# Interface mutations in a minibinder against a Rhizobiaceae response regulator

The target was a response regulator from Rhizobiaceae, possibly a single domain of it.

Target sequence: MYSRTVLVVDDEPLIRMLLMEALEDEGFHVLEASNVLEAVVVFGTHDIDALVTDVDMPGPLNGFDLVDLVAKQGRRIAIVVTSGRHLGGDRVLPSSSKFLPKPYLISEVVEALAEVVPIETSLAS

Starting binder sequence: SARLRRTRRLYMAAREHIEARQAARAAAGEGGEEVEELERLEDEFLEVLYEVWMEAVREWERANQ

Computed backbone of the complex, before any changes:
Amino acid sequence: MYSRTVLVVDDEPLIRMLLMEALEDEGFHVLEASNVLEAVVVFGTHDIDALVTDVDMPGPLNGFDLVDLVAKQGRRIAIVVTSGRHLGGDRVLPSSSKFLPKPYLISEVVEALAEVVPIETSLAS
Amino acid sequence: SARLRRTRRLYMAAREHIEARQAARAAAGEGGEEVEELERLEDEFLEVLYEVWMEAVREWERANQ
């Protein structure tokens, strides 16, 4: 089984560390970023299979903006969005994504990610 | 290359996204110093992504010399 690469995006260093450790224990290769700009740069320069992102981060764009940008990339990326805010009835996430409100257990993130990892890979042929 | 395609797509998507945000603010009549600062930061965001794309172009060119 090939290792899947997950990008973890959260401005809290302890949360990133805990998620990284848990995901690495599950066999993922983990990259990290602390804001949307860093996340997009990592996404552009590495092959990313999944994204775990918080919503509220410093900068002009937030985690919902990041999800929108990632969803437009022409391949399916598994997405888990974590937030201390309730989602509200008017925010729509892409079909390959899951919302996980805080407080959450680290195991819930791992489980959510496993449920949304794409079965089908876009063929570049 | 995959990196070249990814970085180009990211820049184009980000430009489209930010242009839509700026157009929506203009249509809503939003303005002032706070909006100007926000749009400056959005433009800076795009400049960084453009340079990432150009870096990928330069890497491709070197690999194909």

All structures and binding outcomes described here were predicted by computation rather than measured.

## The target's Gly44 and Pro60 surfaces

The first step placed tyrosine in place of the binder's Thr7 and glutamate in place of Leu41, and predicted engagement with the target intensified. Tyr7 kept threonine's contact with target Gly44 and added hydrogen bonds to target Thr45 and the Val41 backbone, while Glu41 lay against target Pro60 as leucine had. Binder Arg6 also gained a bond to the target's Thr45 backbone. The added bonds may have helped, although neither mutation was tested alone. This variant became the reference, the best design so far and the basis for further mutations.

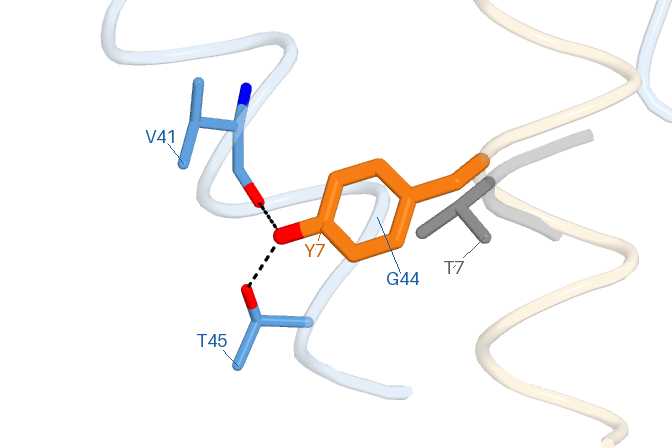
Tyrosine (orange) in place of binder Thr7 (gray), with target Val41, Gly44 and Thr45 (blue). Here and below, any dashes link polar atoms that lie close in one sampled model; the description keeps to bonds found in a majority of the models.

A variant with valine in place of Leu10, asparagine in place of Phe45 and isoleucine in place of Leu49 was built from the reference. It was predicted to be much the weaker binder. No reliable bound arrangement emerged. In the reference, Leu10 touched target Val40, Phe43 and Gln73, Phe45 covered target Val36, Leu37, Pro60 and Leu61, and Leu49 met target Val40. Smaller or more polar side chains plausibly served this largely hydrophobic surface poorly.

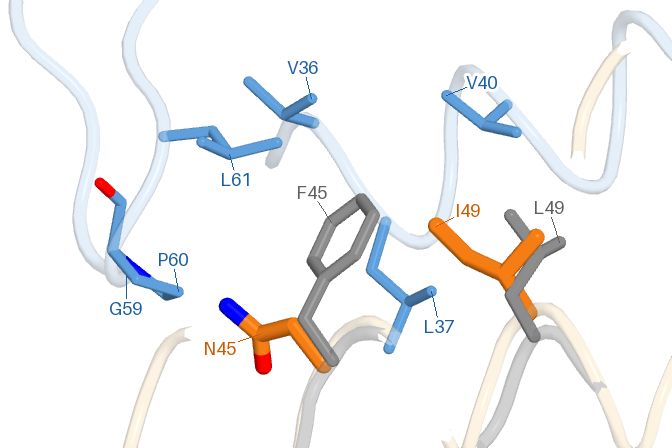
Asparagine and isoleucine in place of binder Phe45 and Leu49, overlaid on the reference pose near target Val36, Leu37, Val40, Pro60 and Leu61.

Next to the reference, a variant with methionine in place of Arg3 and phenylalanine in place of Leu10 was predicted to bind about equally well. Met3 still rested on target Thr45, and Phe10 added target Val70 to leucine's contacts, but binder Tyr7 lost both its hydrogen bonds. Gains and losses may have cancelled, and the reference was retained.

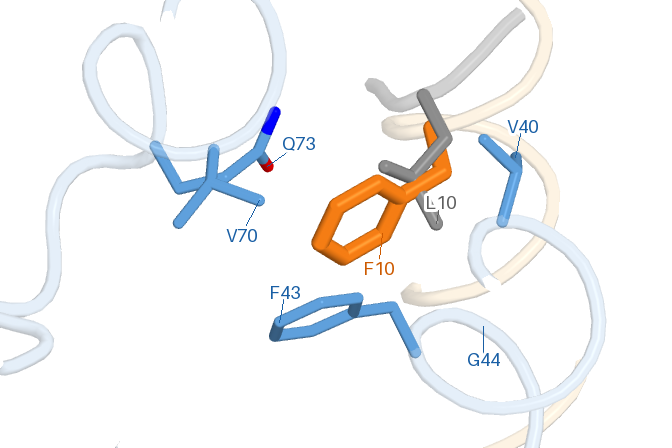
Phenylalanine in place of binder Leu10, with target Val40, Phe43, Val70 and Gln73.

## The binder's first helix, from target Gly44 to Asp65

Introducing alanine in place of Tyr7, arginine in place of His17 and glutamate in place of Leu38 gave a large decline in predicted binding. Ala7 only grazed target Gly44, and Glu38 lost leucine's contact with target Pro60. Arg17 formed salt bridges with target Asp65 and Asp68, where histidine had offered a hydrogen bond to Asp65, but these charge pairs did not rescue the combination.

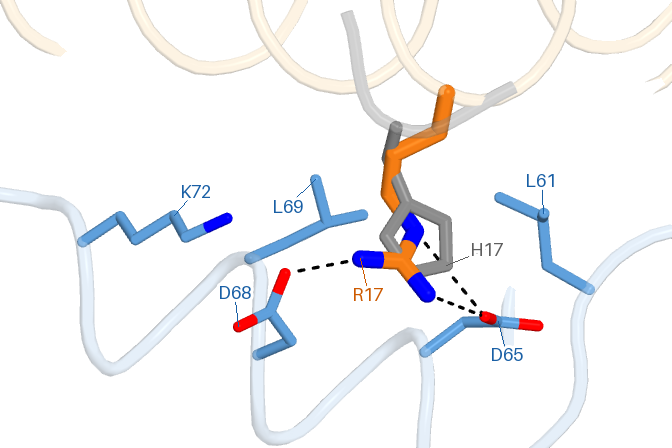
Arginine in place of binder His17, with target Asp65, Asp68 and Leu69.

Alanine in place of Tyr7 was then assessed with tyrosine in place of Arg8 and asparagine in place of Ala28. The computed verdict was a large loss. Binder positions 8 and 28 made no consistent target contact before or after, which pointed to position 7, though effects on the binder's own helix could not be excluded. Alanine again gave up tyrosine's hydrogen bonds, and binder Arg6 lost its bonds to the backbone of target Gly44 and Thr45.

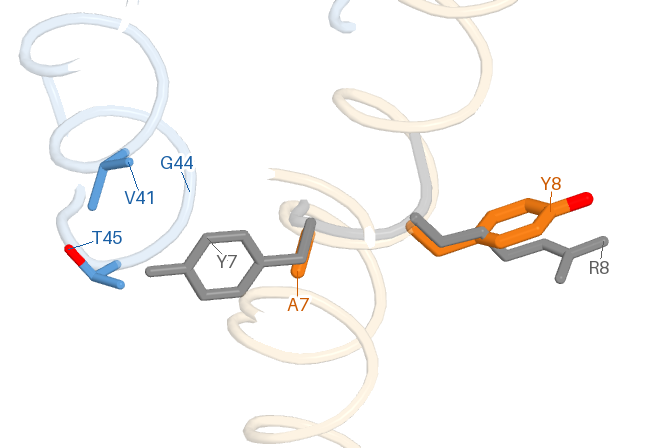
Alanine and tyrosine in place of binder Tyr7 and Arg8, with target Val41, Gly44 and Thr45.

With tyrosine in place of His17 and arginine in place of Ala28, the binder was predicted to grip the target less well. Tyr17 kept histidine's partners, reached target Leu61 and added a hydrogen bond to target Asp68, while Arg28 stayed out of the interface. These contacts did not explain the decline. Losses elsewhere, including binder Ala13's contact with target Lys72, hinted that the larger ring had shifted the helix.

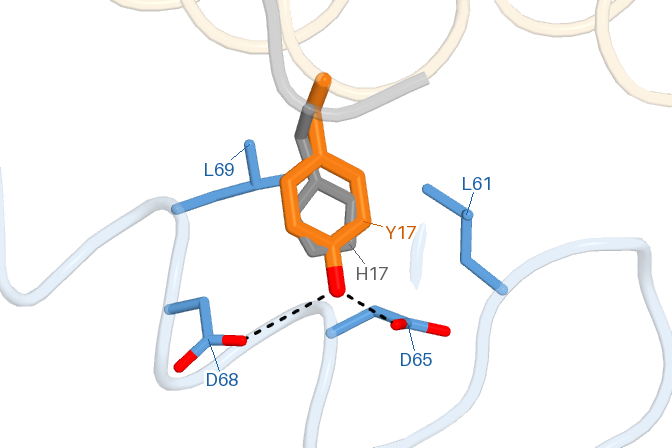
Tyrosine in place of binder His17, with target Leu61, Asp65, Asp68 and Leu69.

The next step combined arginine in place of Tyr7, isoleucine in place of Leu10 and methionine in place of Arg21, and modelled engagement faded sharply. Ile10 kept leucine's partners, but Arg7 touched target Gly44 without tyrosine's hydrogen bonds. Met21 lay against target Leu61, giving up arginine's salt bridge to target Asp65 and its bond to the Pro60 backbone. The lost polar interactions were a plausible cause.

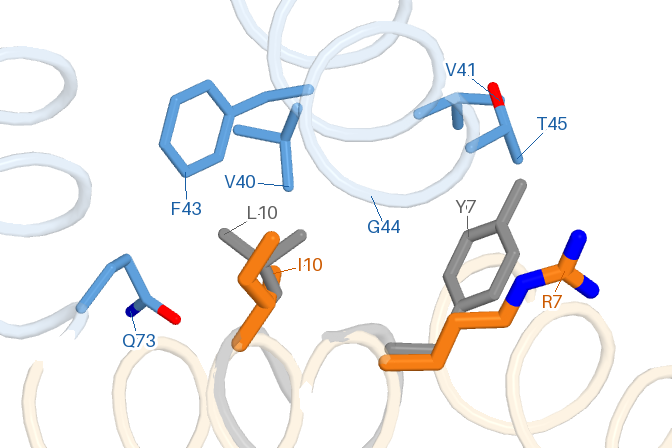
Isoleucine and arginine in place of binder Leu10 and Tyr7, with target Val40, Phe43, Gly44 and Gln73.

## The pocket around target Phe43 and its rim

A variant carrying tryptophan in place of Leu10 and valine in place of Leu38 was derived from the reference. It was computed to be a far weaker binder. It could not be placed on the target with confidence, so its contacts were unknown. The bulky indole may have fitted poorly near target Phe43 in this sequence, or the shorter valine may have lost leucine's hold on target Pro60.

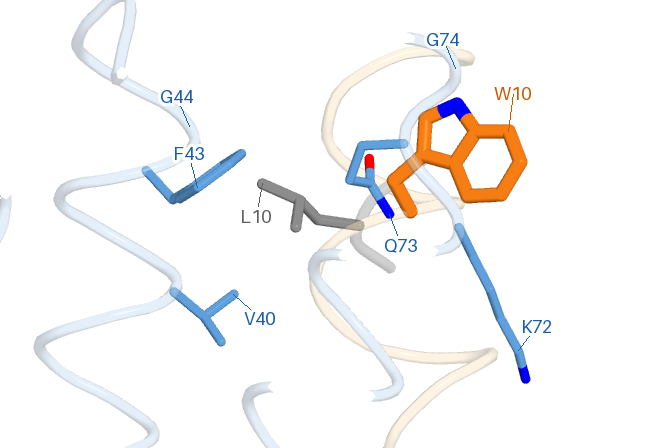
Tryptophan in place of binder Leu10, overlaid on the reference pose near target Val40, Phe43 and Gln73.

Compared with the reference, a variant with glutamate in place of both Arg3 and Arg6 and phenylalanine in place of Leu10 was predicted to bind far worse. Glu3 scarcely reached target Thr45. Glu6 paired with target Arg75, but lost arginine's bonds to the target backbone and its salt bridge to target Asp47. Phe10 added contacts with target Leu69 and Val70 and had been tolerated earlier, so the charge reversals were the likelier cause.

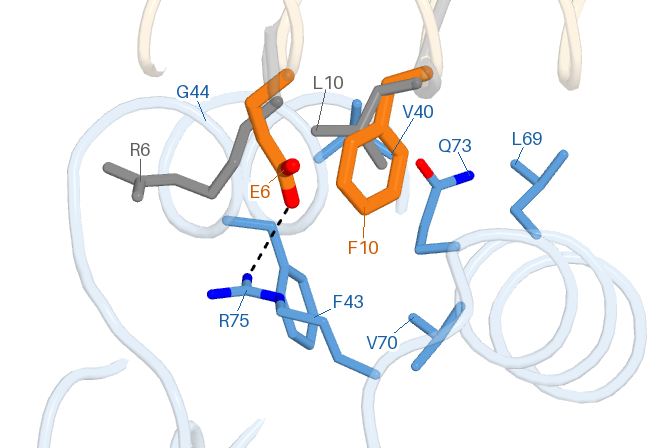
Phenylalanine and glutamate in place of binder Leu10 and Arg6, with target Phe43, Gly44, Val70 and Arg75.

Placing leucine in place of Arg3 and aspartate in place of Ala14 brought a steep decline in expected binding. The complex had no dependable structure. Arg3 had rested on target Thr45 and Ala14 on target Leu69. Pressing a carboxylate against that leucine would probably strip it of water without offering a polar partner, although the mutations were not separated.

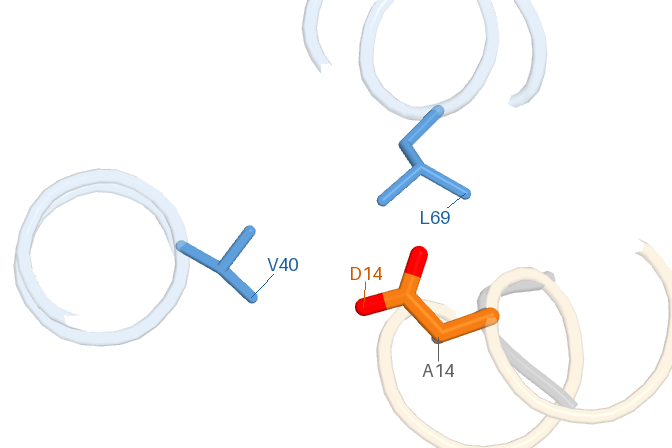
Aspartate in place of binder Ala14, overlaid on the reference pose near target Val40 and Leu69.

For alanine in place of Arg6 together with leucine in place of Arg9, the predicted verdict was a loss. Both new side chains merely brushed the target. Arg6 had bonded to the backbone of target Gly44 and Thr45 and paired with Asp47, while Arg9 had bonded to the backbone of target Gln73. Nonpolar side chains cannot donate such bonds, which probably accounted for the result.

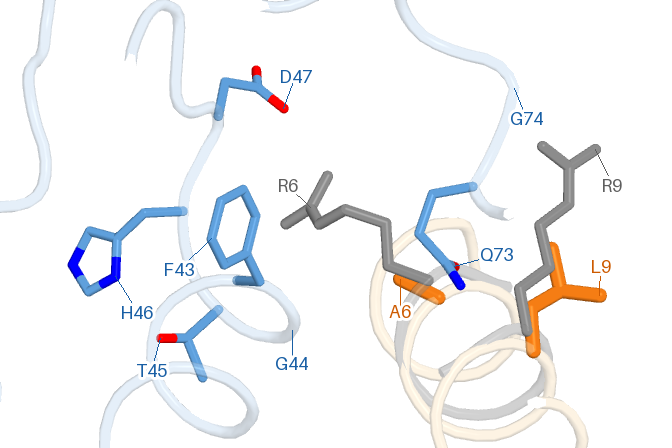
Alanine and leucine in place of binder Arg6 and Arg9, with target Gly44, Thr45, Asp47 and Gln73.

With asparagine in place of both Tyr7 and Arg21, the binder's modelled grip was much worse. Asn7 exchanged tyrosine's hydrogen bonds for one to the backbone of target Gly44. Asn21 reached neither Pro60 nor Asp65 of the target, and binder His17 lost contact with target Leu69. Polarity without arginine's length and charge appeared insufficient at position 21.

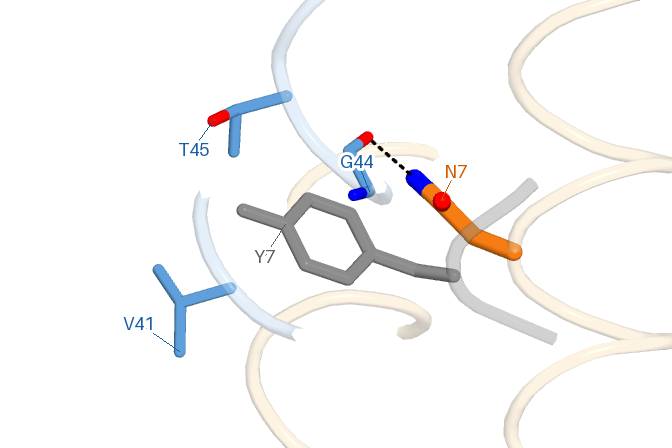
Asparagine in place of binder Tyr7, with target Val41, Gly44 and Thr45.

In a variant with histidine in place of Arg3 and tryptophan in place of Ala14, predicted engagement fell away markedly. No credible docking was obtained. Together with the aspartate result, this suggested that the space facing target Leu69 suited a small nonpolar residue, although both variants had also replaced the arginine beside target Thr45.

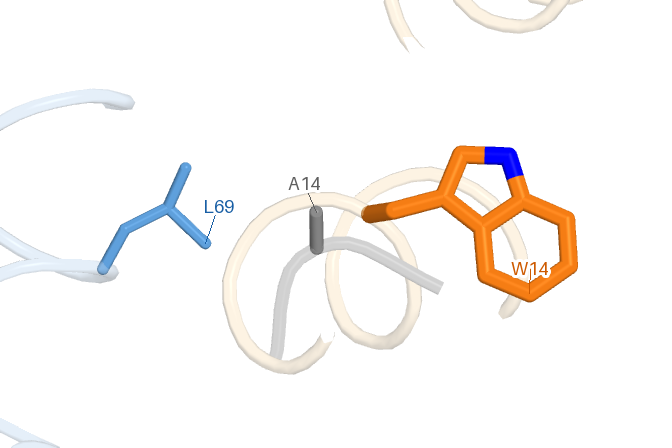
Tryptophan in place of binder Ala14, overlaid on the reference pose near target Leu69.

## The target's Thr45 edge and the adjoining helical face

Valine in place of Arg3 and threonine in place of Tyr7 were built into the reference. The variant was predicted to be the stronger binder and became the new reference. Val3 kept the contact with target Thr45, while the restored Thr7 sat on target Gly44 without tyrosine's hydrogen bonds, which were evidently dispensable here. Binder Arg6 traded a backbone bond at target Thr45 for one at His46, and binder Arg9 and Arg21 gained packing against target Gln73 and Leu61, respectively. The helix may have seated better, but neither mutation could be credited alone.

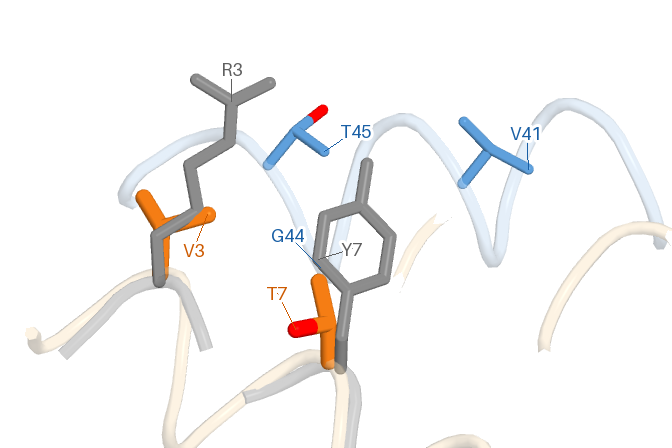
Threonine and valine in place of binder Tyr7 and Arg3, with target Val41, Gly44 and Thr45.

Beside this reference, a variant with leucine in place of Arg6 and histidine in place of Leu10 was expected to bind far worse. Its position on the target was unresolved. Leucine could not reproduce Arg6's bonds to the backbone of target Phe43, Gly44 and His46 or its salt bridge to Asp47. Histidine was probably also too polar for the pocket lined by target Val40 and Phe43.

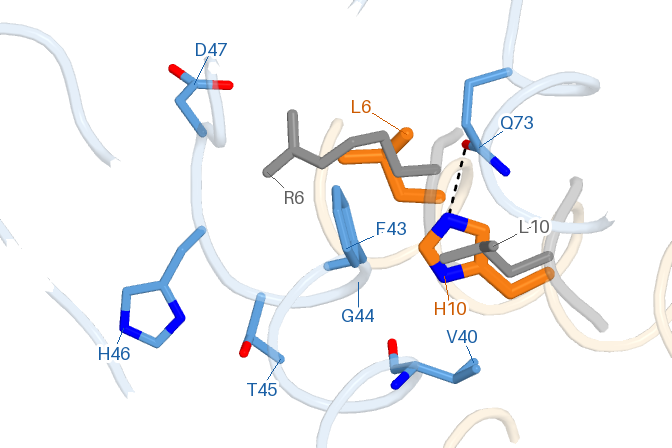
Histidine and leucine in place of binder Leu10 and Arg6, with target Val40, Phe43, Gly44, His46 and Asp47.

Introducing proline in place of Val3, phenylalanine in place of Leu10 and arginine in place of Glu41 produced a decline in computed binding. Phe10 again extended to target Leu69 and Val70, and Arg41 touched target Gly59 as well as Pro60. Pro3, however, lost target Thr45 and only skimmed Gly44. Lacking a backbone amide hydrogen, proline may also have disturbed the start of the helix.

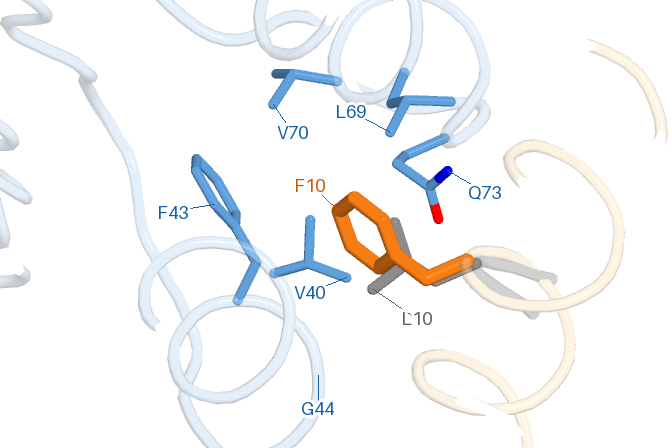
Phenylalanine in place of binder Leu10, with target Val40, Phe43, Leu69, Val70 and Gln73.

Tyrosine in place of Leu4, tryptophan in place of Leu10 and leucine in place of Glu41 were assessed together. The predicted verdict was a gain, and all three were carried into the reference. Trp10 kept leucine's partners and added target Gly44, Leu69 and Val70. The restored Leu41 stayed on target Pro60, and position 4 remained outside the interface. Binder Ile18 gained contact with target Leu61, while binder Arg9 and Ala14 lost their contacts.

Fuller packing of the pocket was a plausible explanation, but tryptophan had earlier fared badly in a variant containing Arg3, Tyr7, Val38 and Glu41. Any benefit therefore seemed to depend on the surrounding sequence.

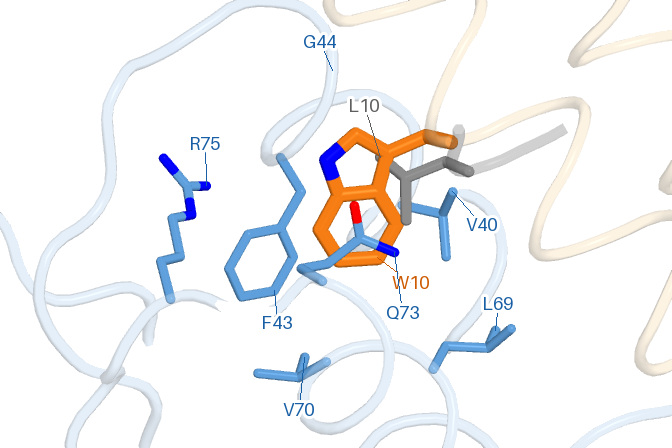
Tryptophan in place of binder Leu10, with target Val40, Phe43, Gly44, Leu69, Val70 and Gln73.

With lysine in place of Trp10 and tyrosine in place of Leu41, the binder was predicted to grip far less well. No trustworthy complex was obtained. Lysine would put a flexible, charged chain where the indole had covered mostly hydrophobic target surface, a likely penalty. The effect of tyrosine beside target Pro60 could not be separated from it.

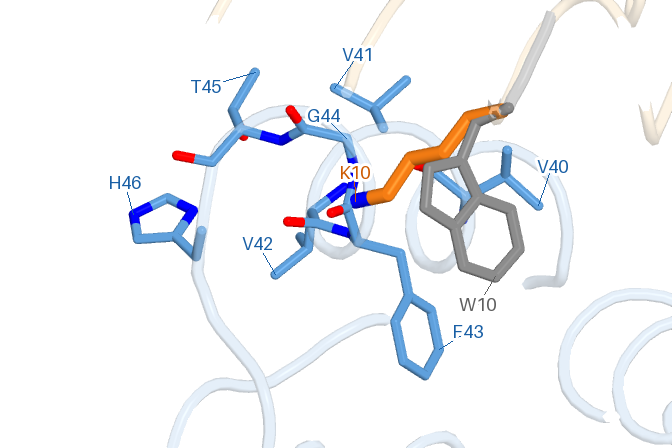
Lysine in place of binder Trp10, overlaid on the reference pose near target Val40, Phe43 and Gly44.

A further step combined leucine in place of Val3, arginine in place of His17 and valine in place of Arg21, and computed engagement weakened greatly. Leu3 still met target Thr45, and Arg17 again paired with target Asp65 and Asp68. Val21, however, lost all of arginine's contacts with target Pro60, Leu61 and Asp65. A positive charge at position 17 apparently could not stand in for Arg21.

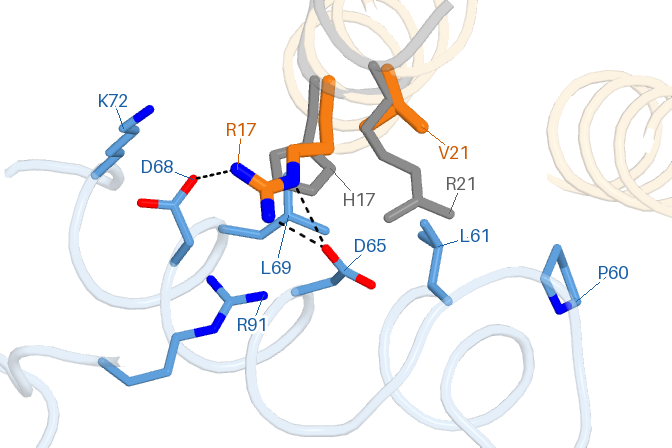
Arginine and valine in place of binder His17 and Arg21, with target Pro60, Leu61, Asp65 and Asp68.

## The interface as a whole

The best design overall came from the step that combined Tyr4, Trp10 and Leu41, and it was predicted to bind far better than the starting design. Because positions 7 and 41 had reverted, its net mutations were valine in place of Arg3, tyrosine in place of Leu4 and tryptophan in place of Leu10.

Final binder sequence: SAVYRRTRRWYMAAREHIEARQAARAAAGEGGEEVEELERLEDEFLEVLYEVWMEAVREWERANQ

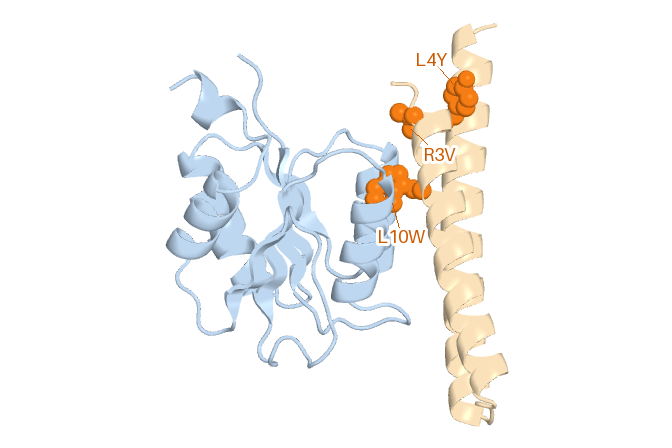
The final complex, with the target in pale blue, the binder in pale orange and side chains that differ from the start as orange spheres.

The predictions favored a hydrophobic center flanked by two arginines, although no mutation was tested singly. At the center, binder position 10 called for a sizeable nonpolar side chain against target Val40 and Phe43. Leucine and phenylalanine were accommodated, and tryptophan made the broadest contact in a compatible sequence. On the binder's second helix, Phe45, Val48, Leu49 and Val52 covered the target surface formed by Val36, Leu37, Val40 and Val41, while binder Leu38 and Leu41 lay against target Pro60.

At the flanks, long, positively charged hydrogen-bond donors were preferred: binder Arg6 for the target backbone from Phe43 to His46, and binder Arg21 for target Pro60 and Asp65. Every variant that replaced either was predicted to bind worse. The predictions also favored binder His17 beside target Asp65, valine at position 3 against target Thr45, and threonine or tyrosine at position 7 over target Gly44.

Disfavored combinations included those with lysine or histidine at binder position 10, aspartate or tryptophan at 14, alanine at 7, proline at 3 or asparagine at 45. Arginine and tyrosine at position 17 added polar interactions yet appeared only in variants predicted to be weaker, so extra contacts at one site were no assurance of a better design.